User: How does a helical minibinder grip a surface made of strands and loops, where hydrophobic side chains lie among charged ones and exposed backbone? The target is an HPr-rel-A system PqqD family peptide chaperone from Victivallales, possibly just one domain of it.

Target sequence: MFLNPQIVFRREFDGSGLLFHPDTGEVFALNPTAAAICELIAAGERDEAELLNSLARSTRLPPEAPADLRTFLAQLRRRGFLTE

Starting binder, 94 residues: SNLSPGERLIQRVLDALRERARVLHHEHKGDPVAEEVMARLARFYADMMAADLSPEEKRRRVDELFRRLREELGGEAEPYVDFAERGVEEVLAQ

In silico complex, binder last:
Amino acid sequence: MFLNPQIVFRREFDGSGLLFHPDTGEVFALNPTAAAICELIAAGERDEAELLNSLARSTRLPPEAPADLRTFLAQLRRRGFLTE
Amino acid sequence: SNLSPGERLIQRVLDALRERARVLHHEHKGDPVAEEVMARLARFYADMMAADLSPEEKRRRVDELFRRLREELGGEAEPYVDFAERGVEEVLAQ
């Protein structure tokens, strides 16, 4: 998976972030966890297992984390922020 | 529909801000000041879409947005902030 190269991804000093798709007008505000996930994808993390492993290094993951991640990634794909 | 007239108006205002962000991105790509204004407008749109605020409170937040942009980004940003504000003014004049 990759961030769509045509979108704007910004991370704020407080750890939050923004995804903006200038061609479609889609906007997605990111809490700090979501912004961290997008940063890992931008850095070359390619699948859910890699993302979960990287997140687990910095925090204890709740049992629902894999399902929440799948839901979040599906939202990004639906809105055009992720490509295959 | 389920939206009041005030809710429909503020939605058109917010949509205008998003559209002006799109124009800033496409017409001033590579200009870091325009890109900052663009990002601030897009973030504001997302925040107001998620906010549980009245149309009147969102309208006050729009005025505060432009005041803060001018204070924080200075004179180099003024043409881009003016451009965004005209988009809001055009909606309100309808």

Advisor: It has to cover nonpolar surface without stranding polar groups away from water. Helix 1 of the binder meets the target's F20, G25 and the loop holding P22 and D23. Helix 2 crosses the strands bearing the target's V8, R10, L18, F20 and V27. Nothing here has been made or measured, so all structures and binding effects are predictions. Each variant is compared with the working design, the best one so far.

User: Binder A42, in helix 2, rests against the target's F20. What does A42M do?

Advisor: The variant is predicted to bind more weakly. Methionine reaches the target's V27 as well as F20, but in helix 1, R18 loses its hydrogen bond to the G25 backbone, A21 leaves F20, and H26 loses its bond to D23. The larger side chain may be wedging the binder away from the target.

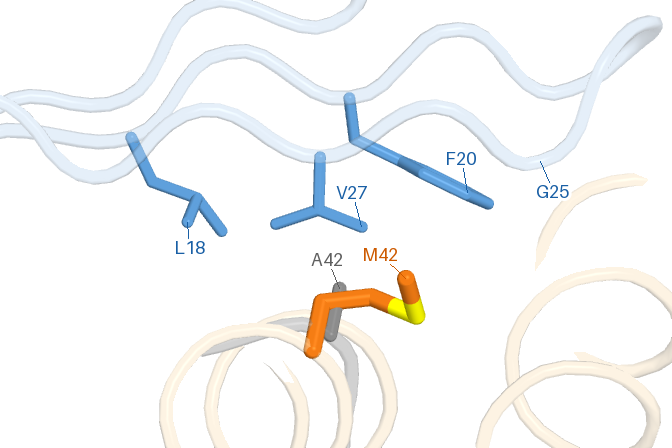
A42M beside target L18, F20, G25 and V27, with the old side chain gray, the new one orange and target residues blue. Only one of the repeated predictions is pictured each time, with dashes for its possible hydrogen bonds; only those that persist from model to model count as bonds in the text.

User: A turn earlier, binder A39 touches the target's R10. How about A39D?

Advisor: It ranks far lower, even though aspartate forms a salt bridge with R10. Binder R43 trades its hydrogen bond to the target's S16 for contact with E12, and R18 loses its bond to G25. Possibly the bridge cannot repay the cost of taking water from a carboxylate, and aspartate also suits a helix less well than alanine.

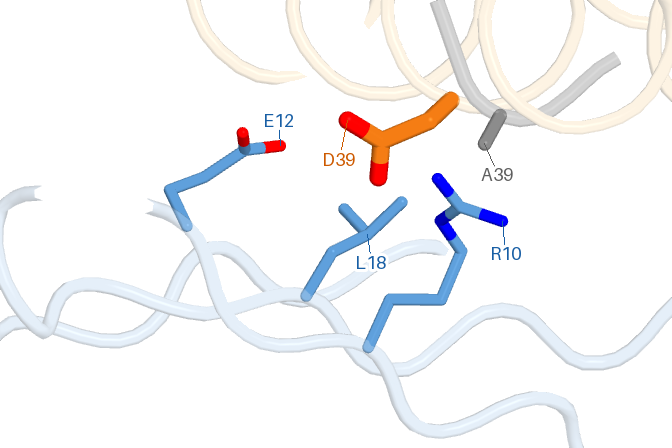
A39D with target R10, E12 and L18.

User: In helix 1, binder R22 lies against the target's F20 and P22 and hydrogen-bonds to the backbone of P22 and D23. What happens with R22D?

Advisor: The calculation strongly disfavors it and finds no reliable placement for the binder. Aspartate is short and cannot donate hydrogen bonds to backbone carbonyls, and it would bring negative charge near the target's D23. Any of these could contribute.

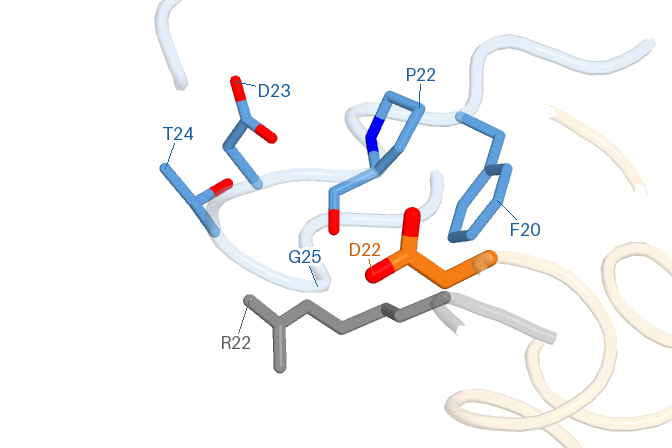
R22D with target F20, P22, D23, T24 and G25.

User: Binder A46 sits against the target's V27. And A46E?

Advisor: Predicted binding is much weaker, with no dependable model of the complex. A plausible reason is that a long, charged side chain fits poorly against a valine, which offers nothing to replace the water around it.

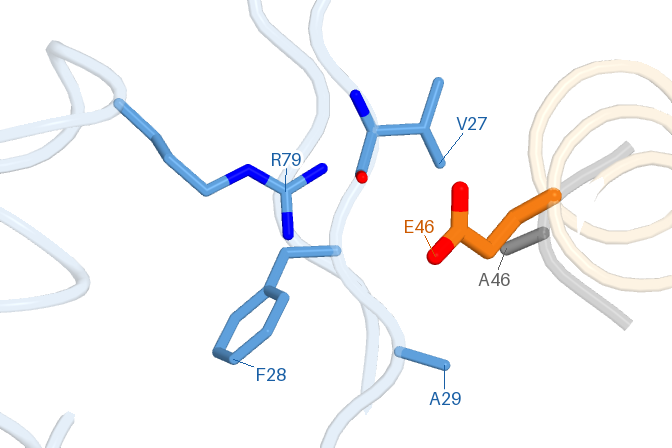
A46E with target V27, F28, A29 and R79.

User: Its neighbor Y45 also leans on the target's V27. How does Y45N fare?

Advisor: This variant ranks far lower, and its docking is uncertain. A small polar amide probably cannot cover V27 as the broad aromatic ring does. The ring may also support the binder's own fold.

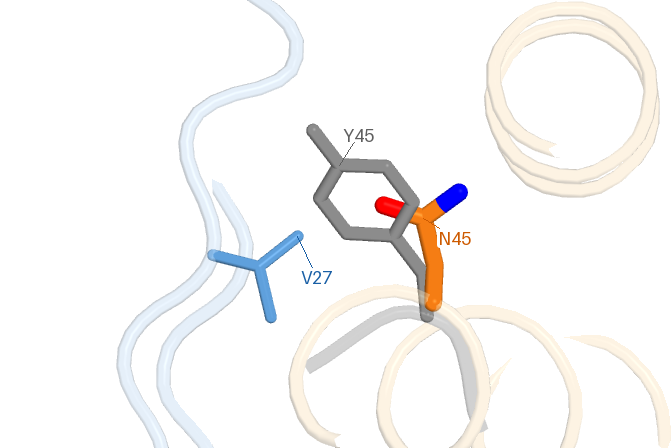
Y45N with target V27.

User: Binder E35 only grazes the target's R10. What comes of E35D?

Advisor: The ranking is about the same, so E35 stays. Aspartate keeps the charge and the same glancing contact, which suggests that side-chain length matters little at this edge.

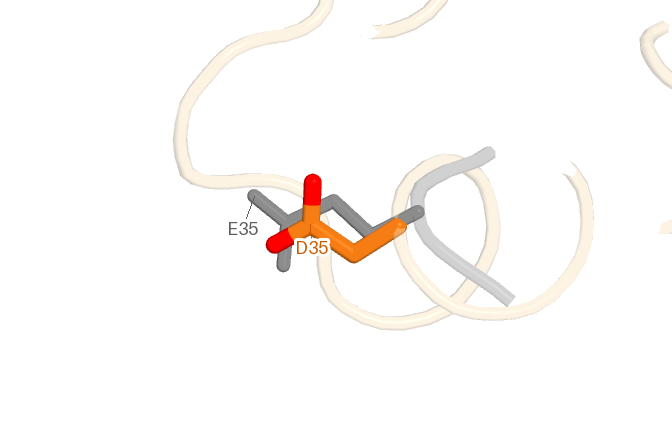
E35D, with no target residue near enough to be drawn.

User: Binder D47 makes a marginal contact with the target's A29. What about D47G?

Advisor: The calculation disfavors it. Glycine has no lasting contact with the target, binder R43 gains one with E12, and R18 loses its bond to the G25 backbone. So faint an original contact hardly explains the drop; glycine may instead loosen helix 2.

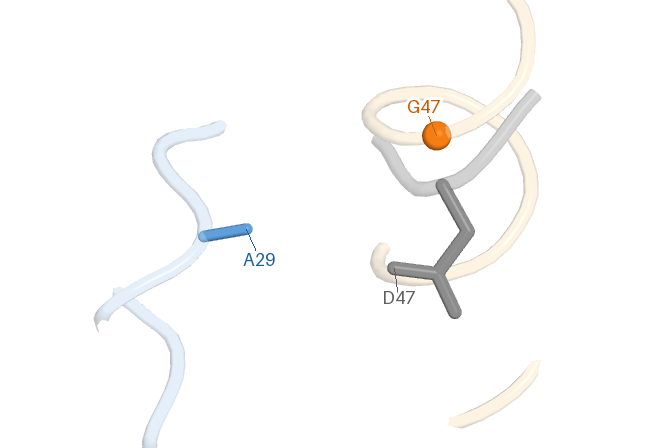
D47G with target A29.

User: Binder E36 forms a salt bridge with the target's R10. What does E36P do?

Advisor: It is predicted to bind far more weakly, and no convincing bound arrangement emerges. Proline removes the charge and also lacks the backbone NH used in helical hydrogen bonding. This variant cannot separate those effects.

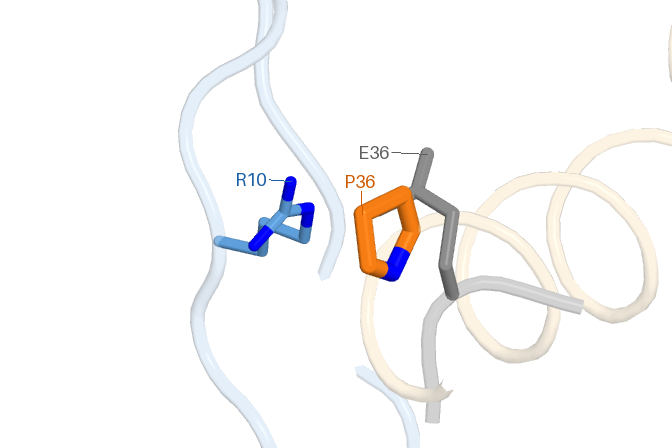
E36P with target R10.

User: And E36A, in place of that same bridging glutamate?

Advisor: It ranks lower, though by less than the proline variant. Alanine hardly reaches R10, while binder A42 gains contact with V27 and R18 loses its bond to G25. Since alanine suits a helix, the result suggests that the salt bridge itself is useful and that proline adds a backbone penalty.

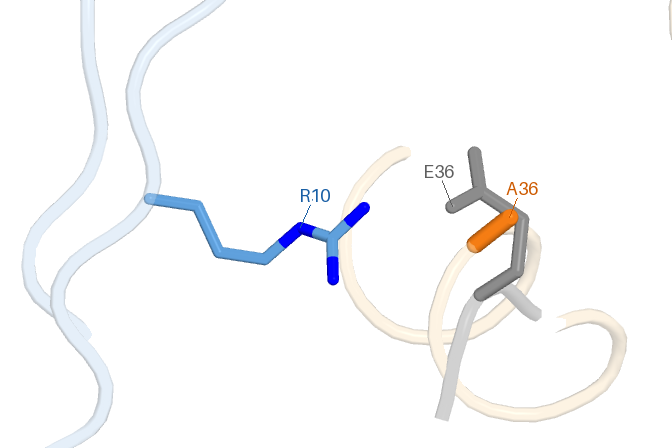
E36A with target R10.

User: Back to binder A39, which touches the target's R10. How does A39K compare?

Advisor: Weaker binding is predicted. Lysine contacts the target's V8 as well as R10, but binder R40 now lies near the like-charged R10, and A46 comes off V27. With both aspartate and lysine faring worse than alanine, this position seems to dislike either charge.

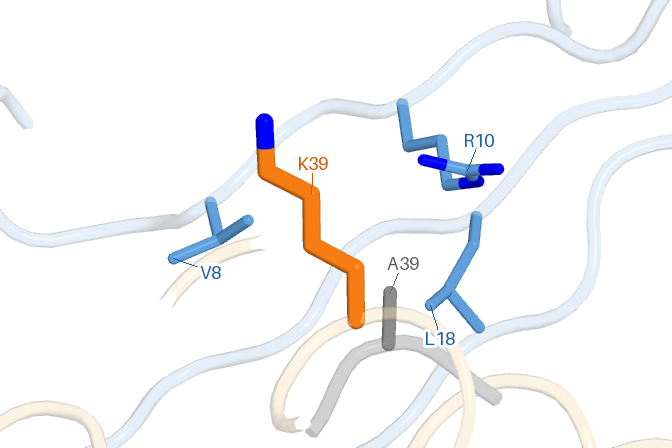
A39K with target V8, R10 and L18.

User: Binder R22 still touches the target's F20 and P22 and bonds to the loop backbone. What about R22Q?

Advisor: This variant is predicted to bind more tightly and becomes the working design. Glutamine keeps the F20 and P22 contacts, adds G25, and hydrogen-bonds to the P22 backbone. Unlike aspartate, its amide can donate to a carbonyl, and it may fit the loop at a lower desolvation cost than arginine. Binder R18 loses its bond to G25 here too, so that bond appears dispensable.

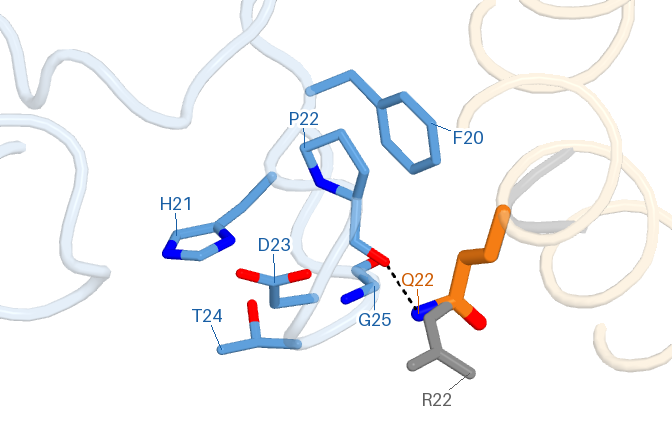
R22Q with target F20, H21, P22, D23, T24 and G25.

User: With Q22 in place, what does A39L do to the alanine facing the target's R10?

Advisor: The calculation favors it, and the working design now carries Q22 and L39. Leucine lies against both V8 and R10 of the target. Binder R40 again approaches R10, so that repulsion alone is unlikely to explain the lysine result. Leucine probably gains by covering V8 and the hydrocarbon stem of R10 without bringing a charge along.

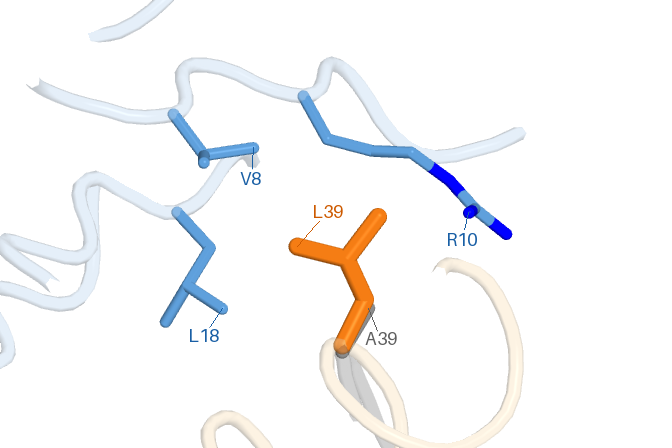
A39L with target V8, R10 and L18.

User: Binder R18, in helix 1, now simply rests on the target's G25. How does R18Y fare?

Advisor: It ranks far below the working design, and the binder's position becomes uncertain. The modest original contact does not explain so large a fall. Perhaps a rigid ring cannot settle where flexible arginine does, or the positive charge helps near the target's E26.

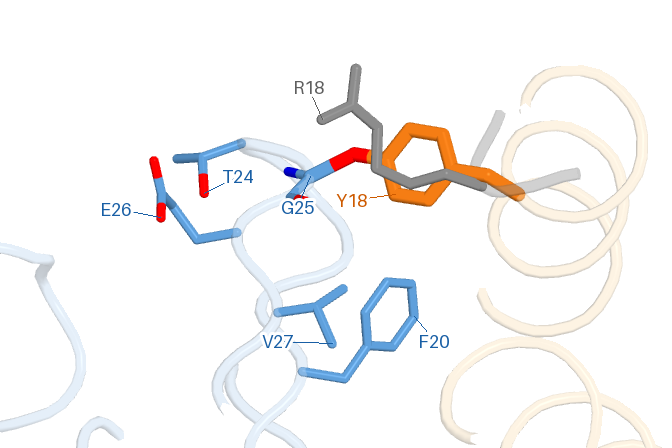
R18Y with target F20, T24, G25, E26 and V27.

User: What about A46T, at the binder alanine against the target's V27?

Advisor: Predicted binding is essentially unchanged, and A46 is kept. Threonine maintains the V27 contact. Taken with the glutamate variant, this suggests room for a small neutral side chain but not a long charged one.

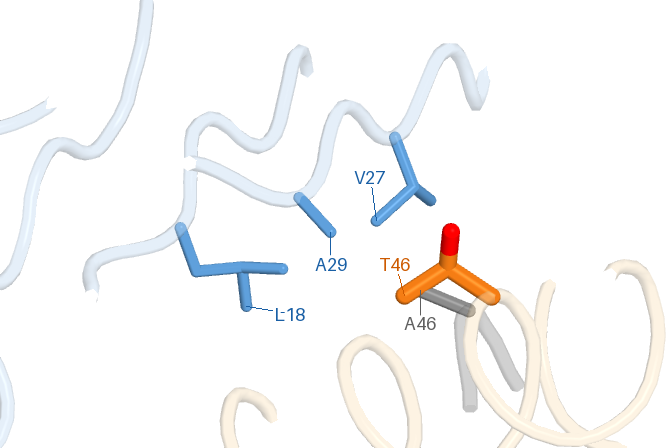
A46T with target L18, V27 and A29.

User: Binder A42 still faces the target's F20. What happens with A42K?

Advisor: The variant is strongly disfavored, with no trustworthy model of the bound state. Lysine likely brings the crowding suspected for methionine and also pushes a charge into a hydrophobic patch.

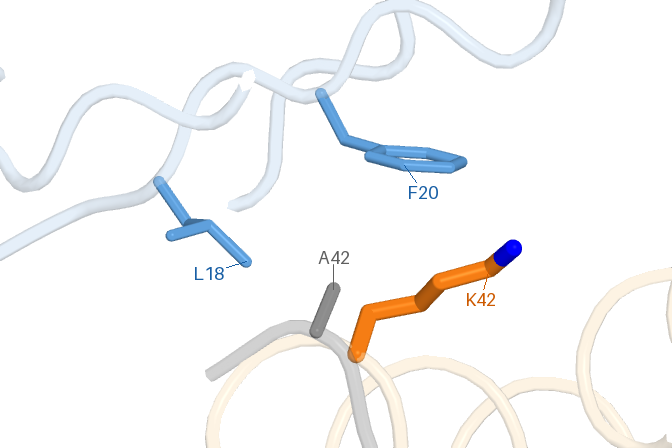
A42K with target L18 and F20.

User: And A42R, against the same ring?

Advisor: Much weaker binding is predicted, again without a settled placement. Arginine can stack on aromatic rings, but there seems to be too little space here. Every larger residue tried at 42 ranks below alanine, the charged ones by most.

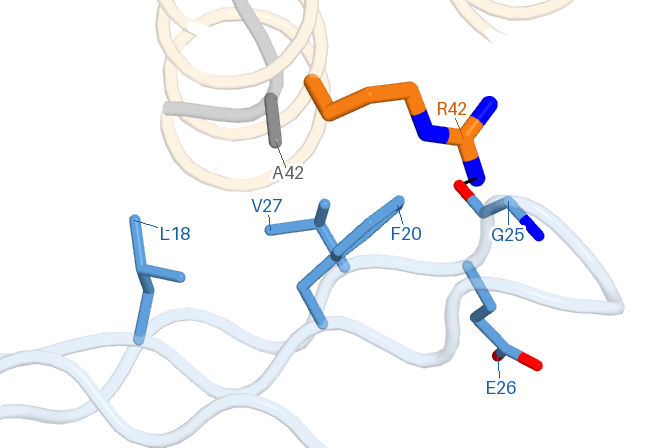
A42R with target L18, F20, G25, E26 and V27.

User: Binder L92, in helix 4, has no persistent contact with the target. What does L92R do?

Advisor: It ranks about level with the working design, which keeps L92. Arginine makes no lasting contact either, so this position probably has little say in recognition.

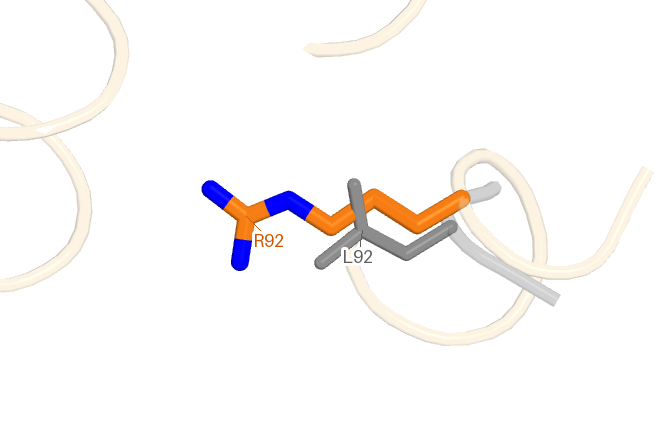
L92R, with no target residue within drawing range.

User: Binder H26 touches the target's P22 and hydrogen-bonds to its backbone and to D23. How about H26F?

Advisor: The calculation shows no clear preference, and H26 stays. Phenylalanine lies against P22 and D23 without those hydrogen bonds. Binder Q22 also loses a bond to the D23 backbone that it makes in the working design. Ring packing may roughly make up for the lost polar contacts.

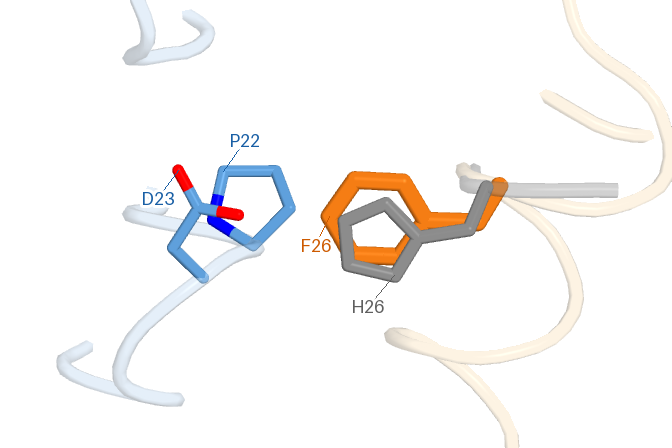
H26F with target P22 and D23.

User: Which design comes out best overall, and what does this target want from a binder?

Advisor: The best is the starting design with R22Q and A39L. It ranks far higher than the start, and its interface is predicted with confidence.

Final sequence: SNLSPGERLIQRVLDALRERAQVLHHEHKGDPVAEEVMLRLARFYADMMAADLSPEEKRRRVDELFRRLREELGGEAEPYVDFAERGVEEVLAQ

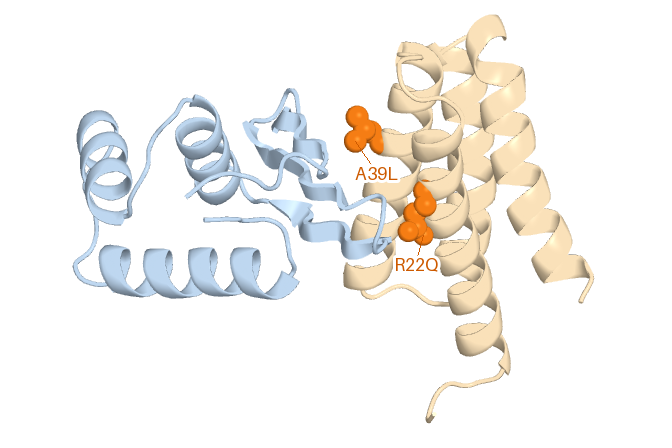
The whole final complex, with the target pale blue, the binder pale orange and the side chains that differ from the start as orange spheres.

The predictions favor close, uncharged packing over the target's V8, F20 and V27. On binder helix 2, that means leucine at 39, alanine at 42, tyrosine at 45 and a small neutral residue at 46, either alanine or threonine. Charge is better placed alongside this patch, where binder E36 pairs with the target's R10. In the final model, binder R43 also pairs with E12 and touches L18, while M38 covers V8 and F20, though neither position is varied.

On helix 1, the predictions favor glutamine at 22, which both packs against the target's loop and hydrogen-bonds to its backbone. They prefer arginine to tyrosine at 18 and accept either histidine or phenylalanine at 26. Binder A21 and H25, also unvaried, touch the target's F20 and P22 respectively.

They disfavor bulk at 42, charge at 39, 42 or 46, aspartate at 22, shrinking Y45 to asparagine, removing the glutamate at 36, and the helix-weakening proline at 36 or glycine at 47. An added contact, even a salt bridge, is favored only when the side chain also suits the space and polarity around it.